Client: The target is THAP domain-containing protein 1 from Clupeocephala: MVITCIVKGCDNKQKVYSTVMFHRIPTHHKRRKVWLAVLNMDPTTPVQMLKNWHVCSEHFTQQDYTSTGLCLKDTTTPTIFKSPTEQSGSSPDAVSKRLY

The starting nanobody, numbered sequentially along its chain, is: QVQLQESGGGLVQAGGSLRLSCAASGSISSDDAMGWYRQAPGKQRELVAVIHLHIPVYADSVKGRFTISRDNAKNTVYLQMDSLRPEDTAVYYCNALVSGKYLYMYWGQGTQVTVSS

This is the structural model for those sequences.
Amino acid sequence: MVITCIVKGCDNKQKVYSTVMFHRIPTHHKRRKVWLAVLNMDPTTPVQMLKNWHVCSEHFTQQDYTSTGLCLKDTTTPTIFKSPTEQSGSSPDAVSKRLY
Amino acid sequence: QVQLQESGGGLVQAGGSLRLSCAASGSISSDDAMGWYRQAPGKQRELVAVIHLHIPVYADSVKGRFTISRDNAKNTVYLQMDSLRPEDTAVYYCNALVSGKYLYMYWGQGTQVTVSS
């Protein structure tokens, strides 16, 4: 009953006072296949299973929205997901090397 | 823990062809989607093609000219680019999606494609 983002691990839920928006997967056959592919989901998933599936606004850039900020542009796909790469070891080793 | 290495970019005349390769290493399954995005100067990064479970999906701008394929034995995805146009000039990024605790997105470093008129 509660609208929930279907992106794995996201778990955002629609709430009355939230600024997070929720978008249905497109029903147009071409757009639907693109979205399923970029969500790492089975591209043969039946349309009837997708009726209540939503992707929240955190997976889109501001440029993905029309000028009102309320609707996605026709060519948009979700592109913002968790990045597993976390490289932050820039300072301790640099200080140590200076002693030589 | 997936690393992506693109190759095959370069300078080509309009109407020419290039083949891009992206070798994946690490914990990636043949069931995970792989694909290509591109970014031209001053433009937003855009989808070019994705292949998932042997099903290719293309952007309208490249359909009929580009072909995505994947060799699961080598963990490598290819983009055959034919009938190249100056507007195809961009940095091309390999991309992979891996489902773990979260949906993770991995990017390559990019390879430049320049199509001269």
């Amino acid at each position: 009953m509660v609208i929930t983002c279907i992106v794995k691990g996201c778990d955002n839920k629609q709430k009355v006072y939230s600024t997070v928006m929720f978008h249905r997967i497109p029903t147009h056959h071409k757009r639907r296949k693109v979205w399923l592919a970029v969500l790492n989901m089975d591209p043969t998933t039946p349309v009837q299973m997708l009726k209540n599936w939503h992707v929240c606004s955190e997976h889109f850039t501001q440029q993905d929205y029309t000028s009102t900020g309320l609707c996605l542009k026709d060519t948009t796909t979700p592109t913002i997901f968790k990045s597993p790469t976390e490289q932050s070891g820039s300072s301790p080793d640099a200080v140590s090397k200076r002693l030589y | 823990q997936v690393q992506l290495q693109e190759s095959g970019g370069g300078l080509v005349q309009a109407g020419g062809s290039l083949r891009l390769s992206c070798a994946a290493s690490g914990s990636i399954s043949s069931d995970d989607a792989m694909g290509w995005y591109r970014q031209a100067p001053g433009k937003q990064r855009e989808l070019v093609a994705v292949i998932h479970l042997h099903i290719p999906v293309y952007a309208d701008s490249v359909k009929g000219r580009f072909t995505i394929s994947r060799d699961n034995a080598k963990n490598t995805v290819y983009l055959q680019m034919d009938s190249l146009r100056p507007e195809d000039t961009a940095v091309y990024y390999c991309n992979a999606l891996v489902s773990g605790k979260y949906l993770y997105m991995y990017w390559g470093q990019g390879t430049q494609v320049t199509v001269s008129s």

Consultant: All structures and binding changes here are computed predictions, not observations.

Client: What is the expected binding outcome of the first trial, Leu103Tyr?

Consultant: Probably greatly diminished binding. Leu103, in the binder's CDR3, nestles against target Val7, Leu39, Asn40 and Phe81, and its backbone hydrogen-bonds to those of Lys8 and Lys82. With tyrosine, no reliable complex is predicted; its rigid, polar-tipped ring may not suit this largely hydrophobic spot.

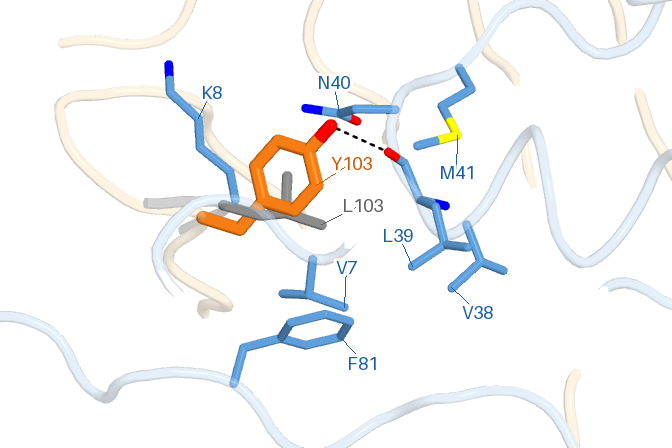
Leu103Tyr near target Val7, Leu39 and Phe81, with the old side chain gray, the new one orange and target residues blue. Dashes in these pictures mark polar contacts in a single prediction; the text counts only contacts that most of the models share.

Client: Can you tell me whether Leu103Trp improves or worsens binding?

Consultant: It is predicted to worsen it sharply, again with no dependable placement. Tryptophan is hydrophobic but much bulkier, suggesting that shape matters here too.

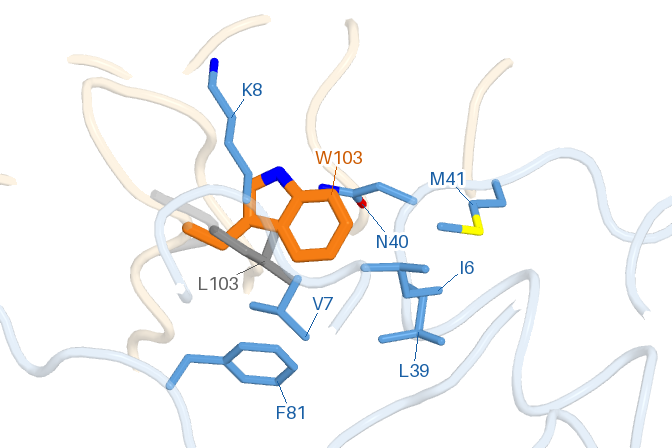
Leu103Trp near target Val7, Leu39 and Phe81.

Client: Say whether Val57Leu hurts or helps binding.

Consultant: It likely helps. This CDR2 residue touches target Lys33 and Val34 before and after, and leucine's extra reach may fit their helix better. Binder Tyr37, Val50 and His52 also gain contacts with target Thr79, Val38 and Ala37, respectively. The edit joins the parent sequence.

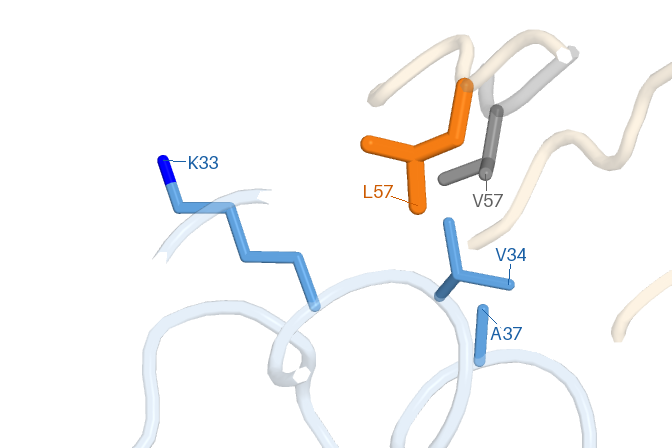
Val57Leu beside target Lys33, Val34 and Ala37.

Client: Should I expect Ser99Asn to boost binding?

Consultant: No, expect a steep decline. Ser99 in CDR3 hydrogen-bonds to target Asn40, and the variant finds no convincing pose. Asparagine can hydrogen-bond too, but its longer side chain may fit poorly in this parent sequence.

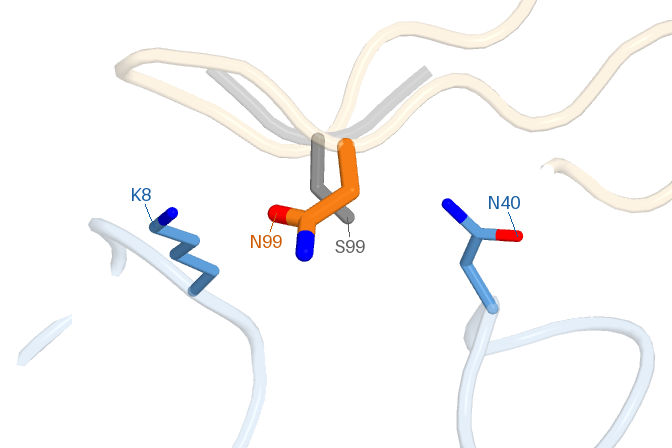
Ser99Asn, overlaid on the parent's pose, near target Lys8 and Asn40.

Client: Predict the direction in which Ser99Asp shifts affinity.

Consultant: Downward; affinity likely drops a long way, and the binding geometry becomes uncertain. Target Lys8 is nearby, but a negative charge apparently cannot stand in for serine's bond to Asn40.

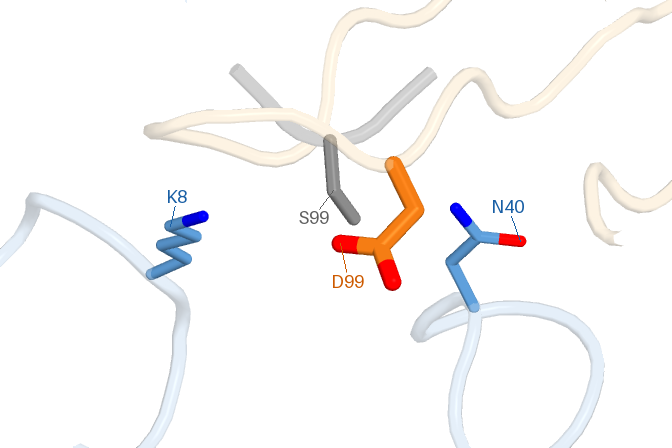
Ser99Asp, overlaid on the parent's pose, near target Lys8 and Asn40.

Client: Would you expect Leu103Arg to loosen the binder's hold?

Consultant: Yes, a severe loosening is predicted, with no trustworthy pose. Arginine would bring a long, charged side chain to where leucine meets target Val7, Leu39 and Phe81, and burying a charge is usually costly.

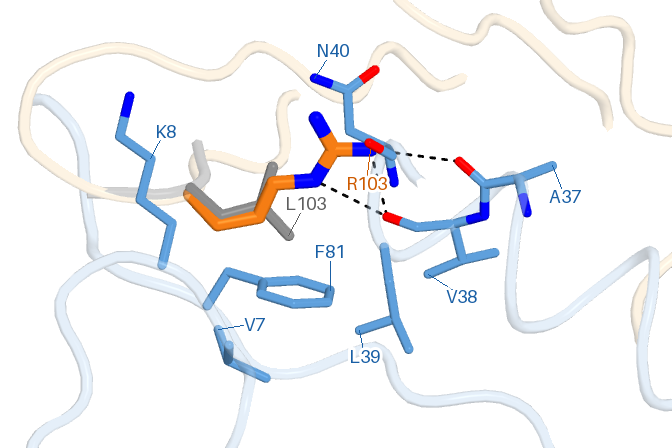
Leu103Arg near target Val7, Leu39 and Phe81.

Client: What is the expected binding outcome of Tyr104Glu?

Consultant: Probably much weaker binding. Tyr104 in CDR3 lies against target Lys82, Ser83 and Pro84, while the glutamate variant cannot be placed reliably. Aromatic rings pack well on proline, and a possible charge pair with lysine seems a poor substitute.

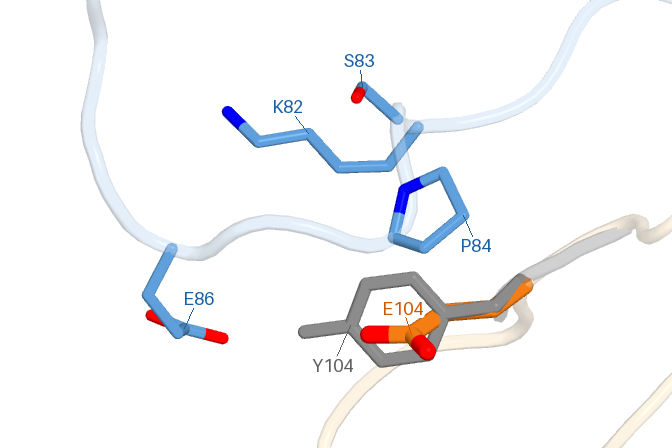
Tyr104Glu, overlaid on the parent's pose, near target Lys82, Ser83 and Pro84.

Client: Does Leu97Ile + Gly100Ser + Lys101His improve or worsen binding?

Consultant: It is predicted to worsen it greatly, leaving no credible complex. In the parent's CDR3, Leu97 contacts target Val38, Asn40 and Phe81, Gly100's backbone bonds to Lys8, and Lys101 only grazes Lys8 and Gly9. Losing glycine's flexibility could distort the loop, but no edit can be singled out.

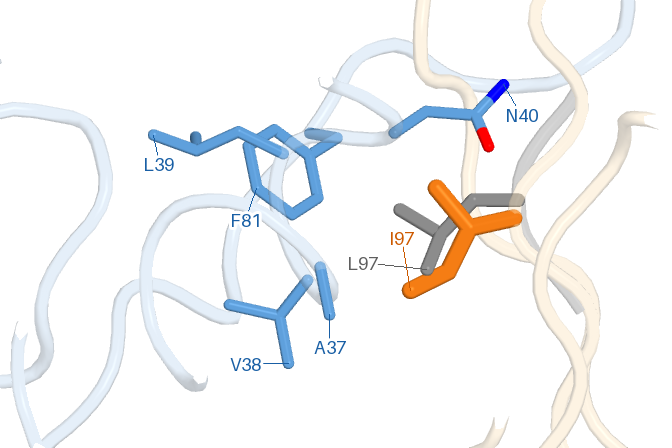
Leu97Ile, overlaid on the parent's pose, near target Val38, Asn40 and Phe81.

Client: Say whether Leu97Met hurts or helps binding.

Consultant: It should help. Methionine retains target Asn40 and Phe81, although both it and binder Val50 lose touch with Val38. The contacts don't explain the gain; perhaps a flexible, sulfur-containing chain settles better against the phenylalanine ring. Met97 is carried forward.

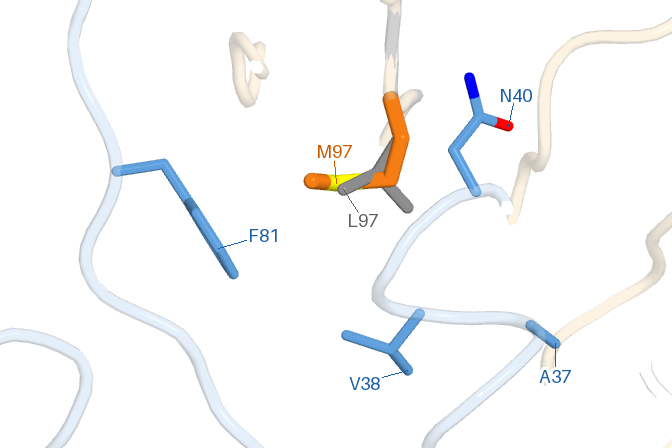
Leu97Met beside target Val38, Asn40 and Phe81.

Client: Should I expect Met97Thr + Gly100Trp + Leu103Glu to boost binding?

Consultant: No, expect a major decline, with no settled pose. The edits shorten the side chain touching target Phe81, add bulk where the backbone bonds to Lys8, and put a charge beside Val7 and Leu39. Any of these could be responsible.

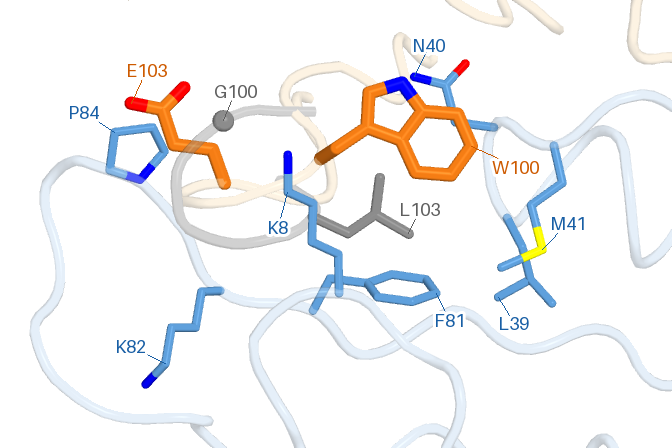
Leu103Glu and Gly100Trp, overlaid on the parent's pose, near target Lys8, Leu39 and Phe81.

Client: Predict the direction in which Ser30Lys + Ala33Ser + Ser99Asn shifts affinity.

Consultant: Upward; affinity likely rises. In CDR1, position 30 makes no lasting contact either way. Ser33 keeps alanine's backbone bond to target Asn40, packs against that residue and adds a hydrogen bond to Ala37's backbone. Binder Asn99 gives up serine's bond to Asn40 and rests on Lys8, while binder Tyr37 leaves target Thr79.

Ser99Asn alone fared badly in an earlier parent, so context seems to matter. Ser33's new bond may compensate, but its effect isn't isolated. All three edits enter the parent sequence.

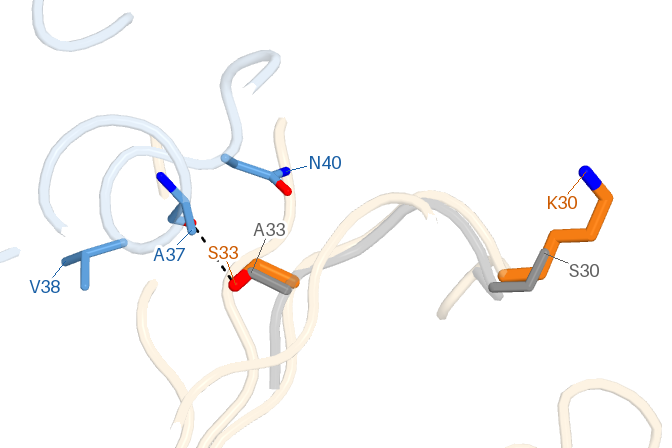
Ala33Ser and Ser30Lys, shown with target Ala37, Val38 and Asn40.

Client: Would you expect Leu53Asn to loosen the hold?

Consultant: No, the predicted hold is about unchanged. Leu53 in CDR2 touches target Asp42, whereas asparagine has no steady partner. Binder His52 trades its bond to target Met41's backbone for one to Asn40, Leu57 reaches Pro43, and Ser33 stops packing against Asn40. These shifts may cancel out, and the parent keeps leucine.

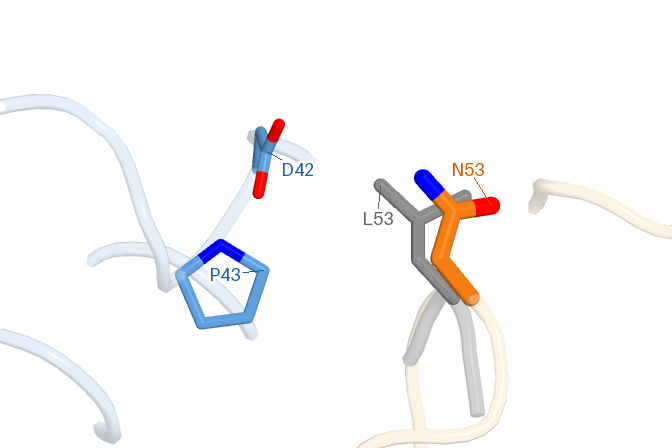
Leu53Asn near target Asp42 and Pro43.

Client: What is the expected binding outcome of Leu53Val?

Consultant: Probably unchanged binding, so Leu53 stays. Valine also loses target Asp42, with much the same shifts nearby, though His52 gains no replacement bond. A polar and a nonpolar substitute both pass, suggesting that leucine's contact with this charged residue contributes little.

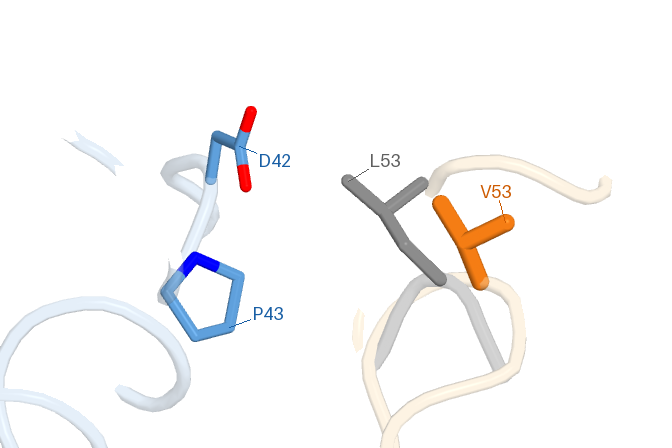
Leu53Val near target Asp42 and Pro43.

Client: Can you tell me whether Met97Val improves or worsens binding?

Consultant: It likely worsens it. Valine preserves methionine's packing and backbone bond with target Asn40 but falls short of Phe81, which both leucine and methionine reach. New contacts from binder Tyr37 to target Thr79 and binder Asn99 to Asn40 apparently don't cover the loss.

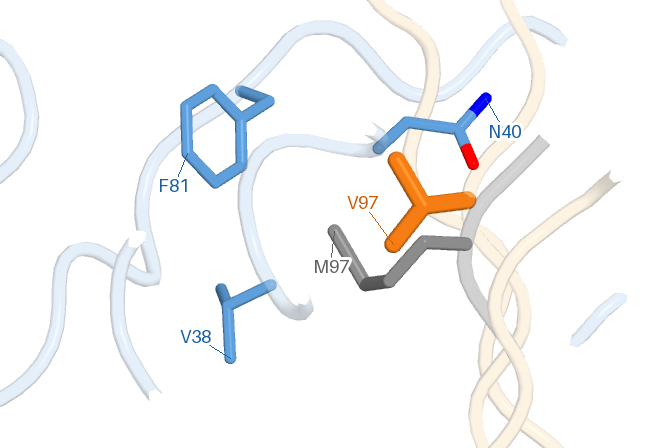
Met97Val near target Val38, Asn40 and Phe81.

Client: Say whether His52Ser + Asn99Glu + Tyr102Ser hurts or helps binding.

Consultant: It is predicted to hurt. Ser52 retains target Ala37 and Pro43 but loses histidine's contacts with Asn40 and Met41, including the hydrogen bond. Glu99 only brushes Lys8 and Asn40, and Ser102 swaps tyrosine's packing on Gly9 and Lys82 for a hydrogen bond to Lys82. Around target Asn40, Ser33 trades packing for another bond, and Met97 loses its backbone bond. Reduced packing is a plausible cause, though the edits can't be separated.

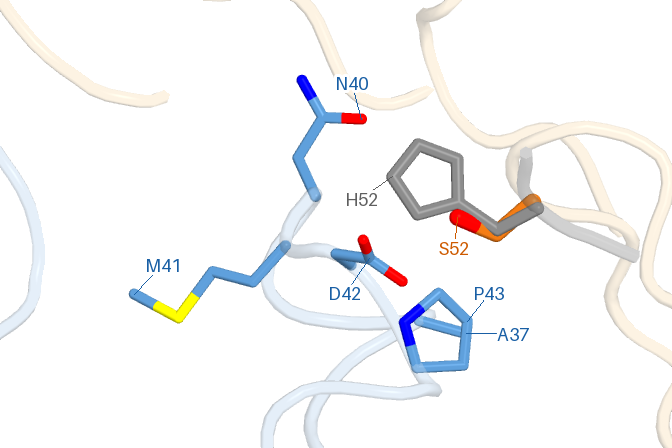
His52Ser near target Ala37, Asn40, Met41 and Pro43.

Client: Should I expect Leu53Glu + Leu57Asn + Asn99His to boost binding?

Consultant: No, expect a large decline. Glu53 touches target Pro43 but puts its negative charge close to Asp42. Asn57 still meets Lys33 and Val34, now with a polar group. His99 moves from Lys8 to Asn40, bonding to its backbone, while binder His52 gains a bond to Asn40 and loses Pro43. Repulsion and poorer hydrophobic packing may outweigh the new bonds, but neither is tested alone.

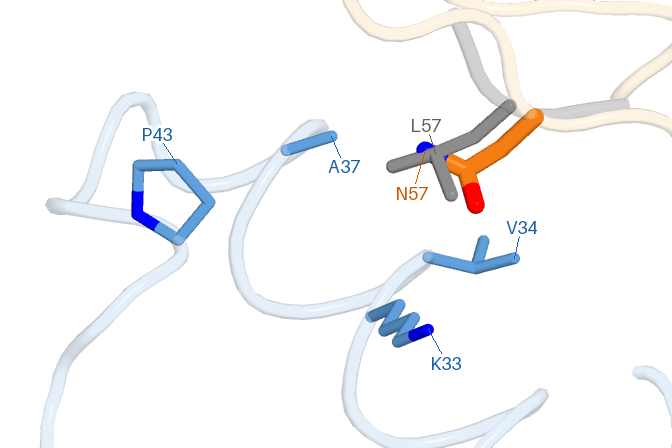
Leu57Asn near target Lys33, Val34, Ala37 and Pro43.

Client: Predict the direction in which Tyr106Trp shifts affinity.

Consultant: Neither direction; affinity is likely about the same. Both rings rest on target Pro84 at the end of the binder's CDR3, and the larger one finds no extra partner. Tyr106 remains.

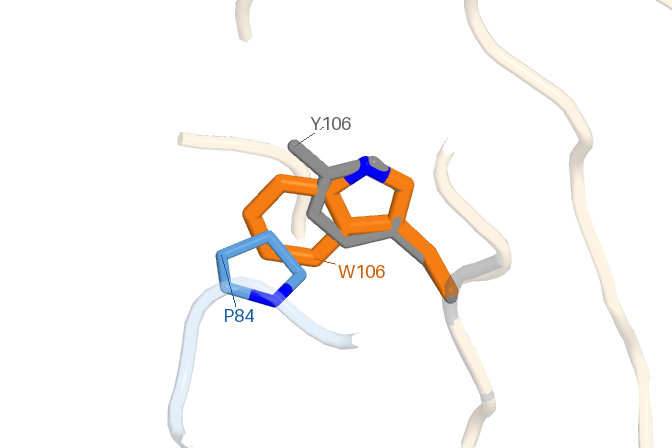
Tyr106Trp against target Pro84.

Client: Would you expect His52Gly + Tyr58Phe + Leu103Ile to loosen the hold?

Consultant: Yes, it likely loosens drastically, and no clear pose emerges. Glycine removes the ring that contacts target Ala37, Asn40, Met41 and Pro43, while isoleucine changes the branching against Val7, Leu39 and Phe81. Tyr58 in CDR2 only skims target Lys30, making it the least likely cause, though none is isolated.

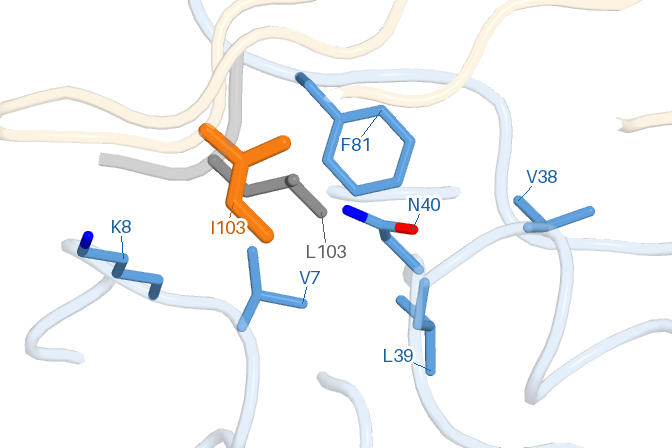
Leu103Ile near target Val7, Leu39 and Phe81.

Client: Which design comes out best overall?

Consultant: The one carrying Ser30Lys + Ala33Ser + Val57Leu + Leu97Met + Ser99Asn. It is predicted to bind far better than the start, with a confidently modelled interface: QVQLQESGGGLVQAGGSLRLSCAASGSISKDDSMGWYRQAPGKQRELVAVIHLHIPLYADSVKGRFTISRDNAKNTVYLQMDSLRPEDTAVYYCNAMVNGKYLYMYWGQGTQVTVSS

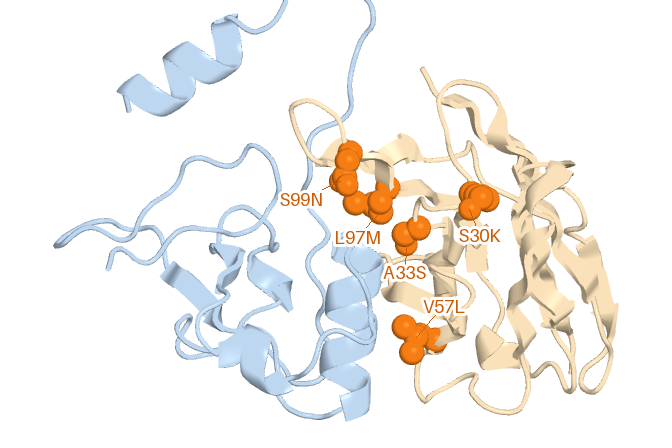
The final complex, with the target pale blue, the binder pale orange and the changed side chains as orange spheres.

Client: What does this target want from a binder?

Consultant: The predictions favor a CDR3 that packs around target Phe81 and makes backbone bonds to Lys8 and Lys82. That means leucine at binder position 103, a long hydrophobic side chain such as methionine at 97, and aromatic rings at 104 and 106 against target Pro84. They also favor leucine at 57 against target Lys33 and Val34.

Target Asn40 is the polar hub, engaged by binder Asp32, Ser33, His52 and Met97. Ser33, His52, Gly100 and Tyr102 look worth keeping, though they change only in combinations, and Asn99 is supported only alongside its companion edits. Framework Gln44 bonds to target Thr61 and Asp64, and framework Asp60 pairs with target Lys30, but neither is tested.

Binder position 53 tolerates smaller neutral residues, though a negative charge beside target Asp42 is suspect. The predictions argue against aromatic or charged residues at 103, glutamate at 104, aspartate in place of Ser99, and a side chain at 97 too short to reach target Phe81.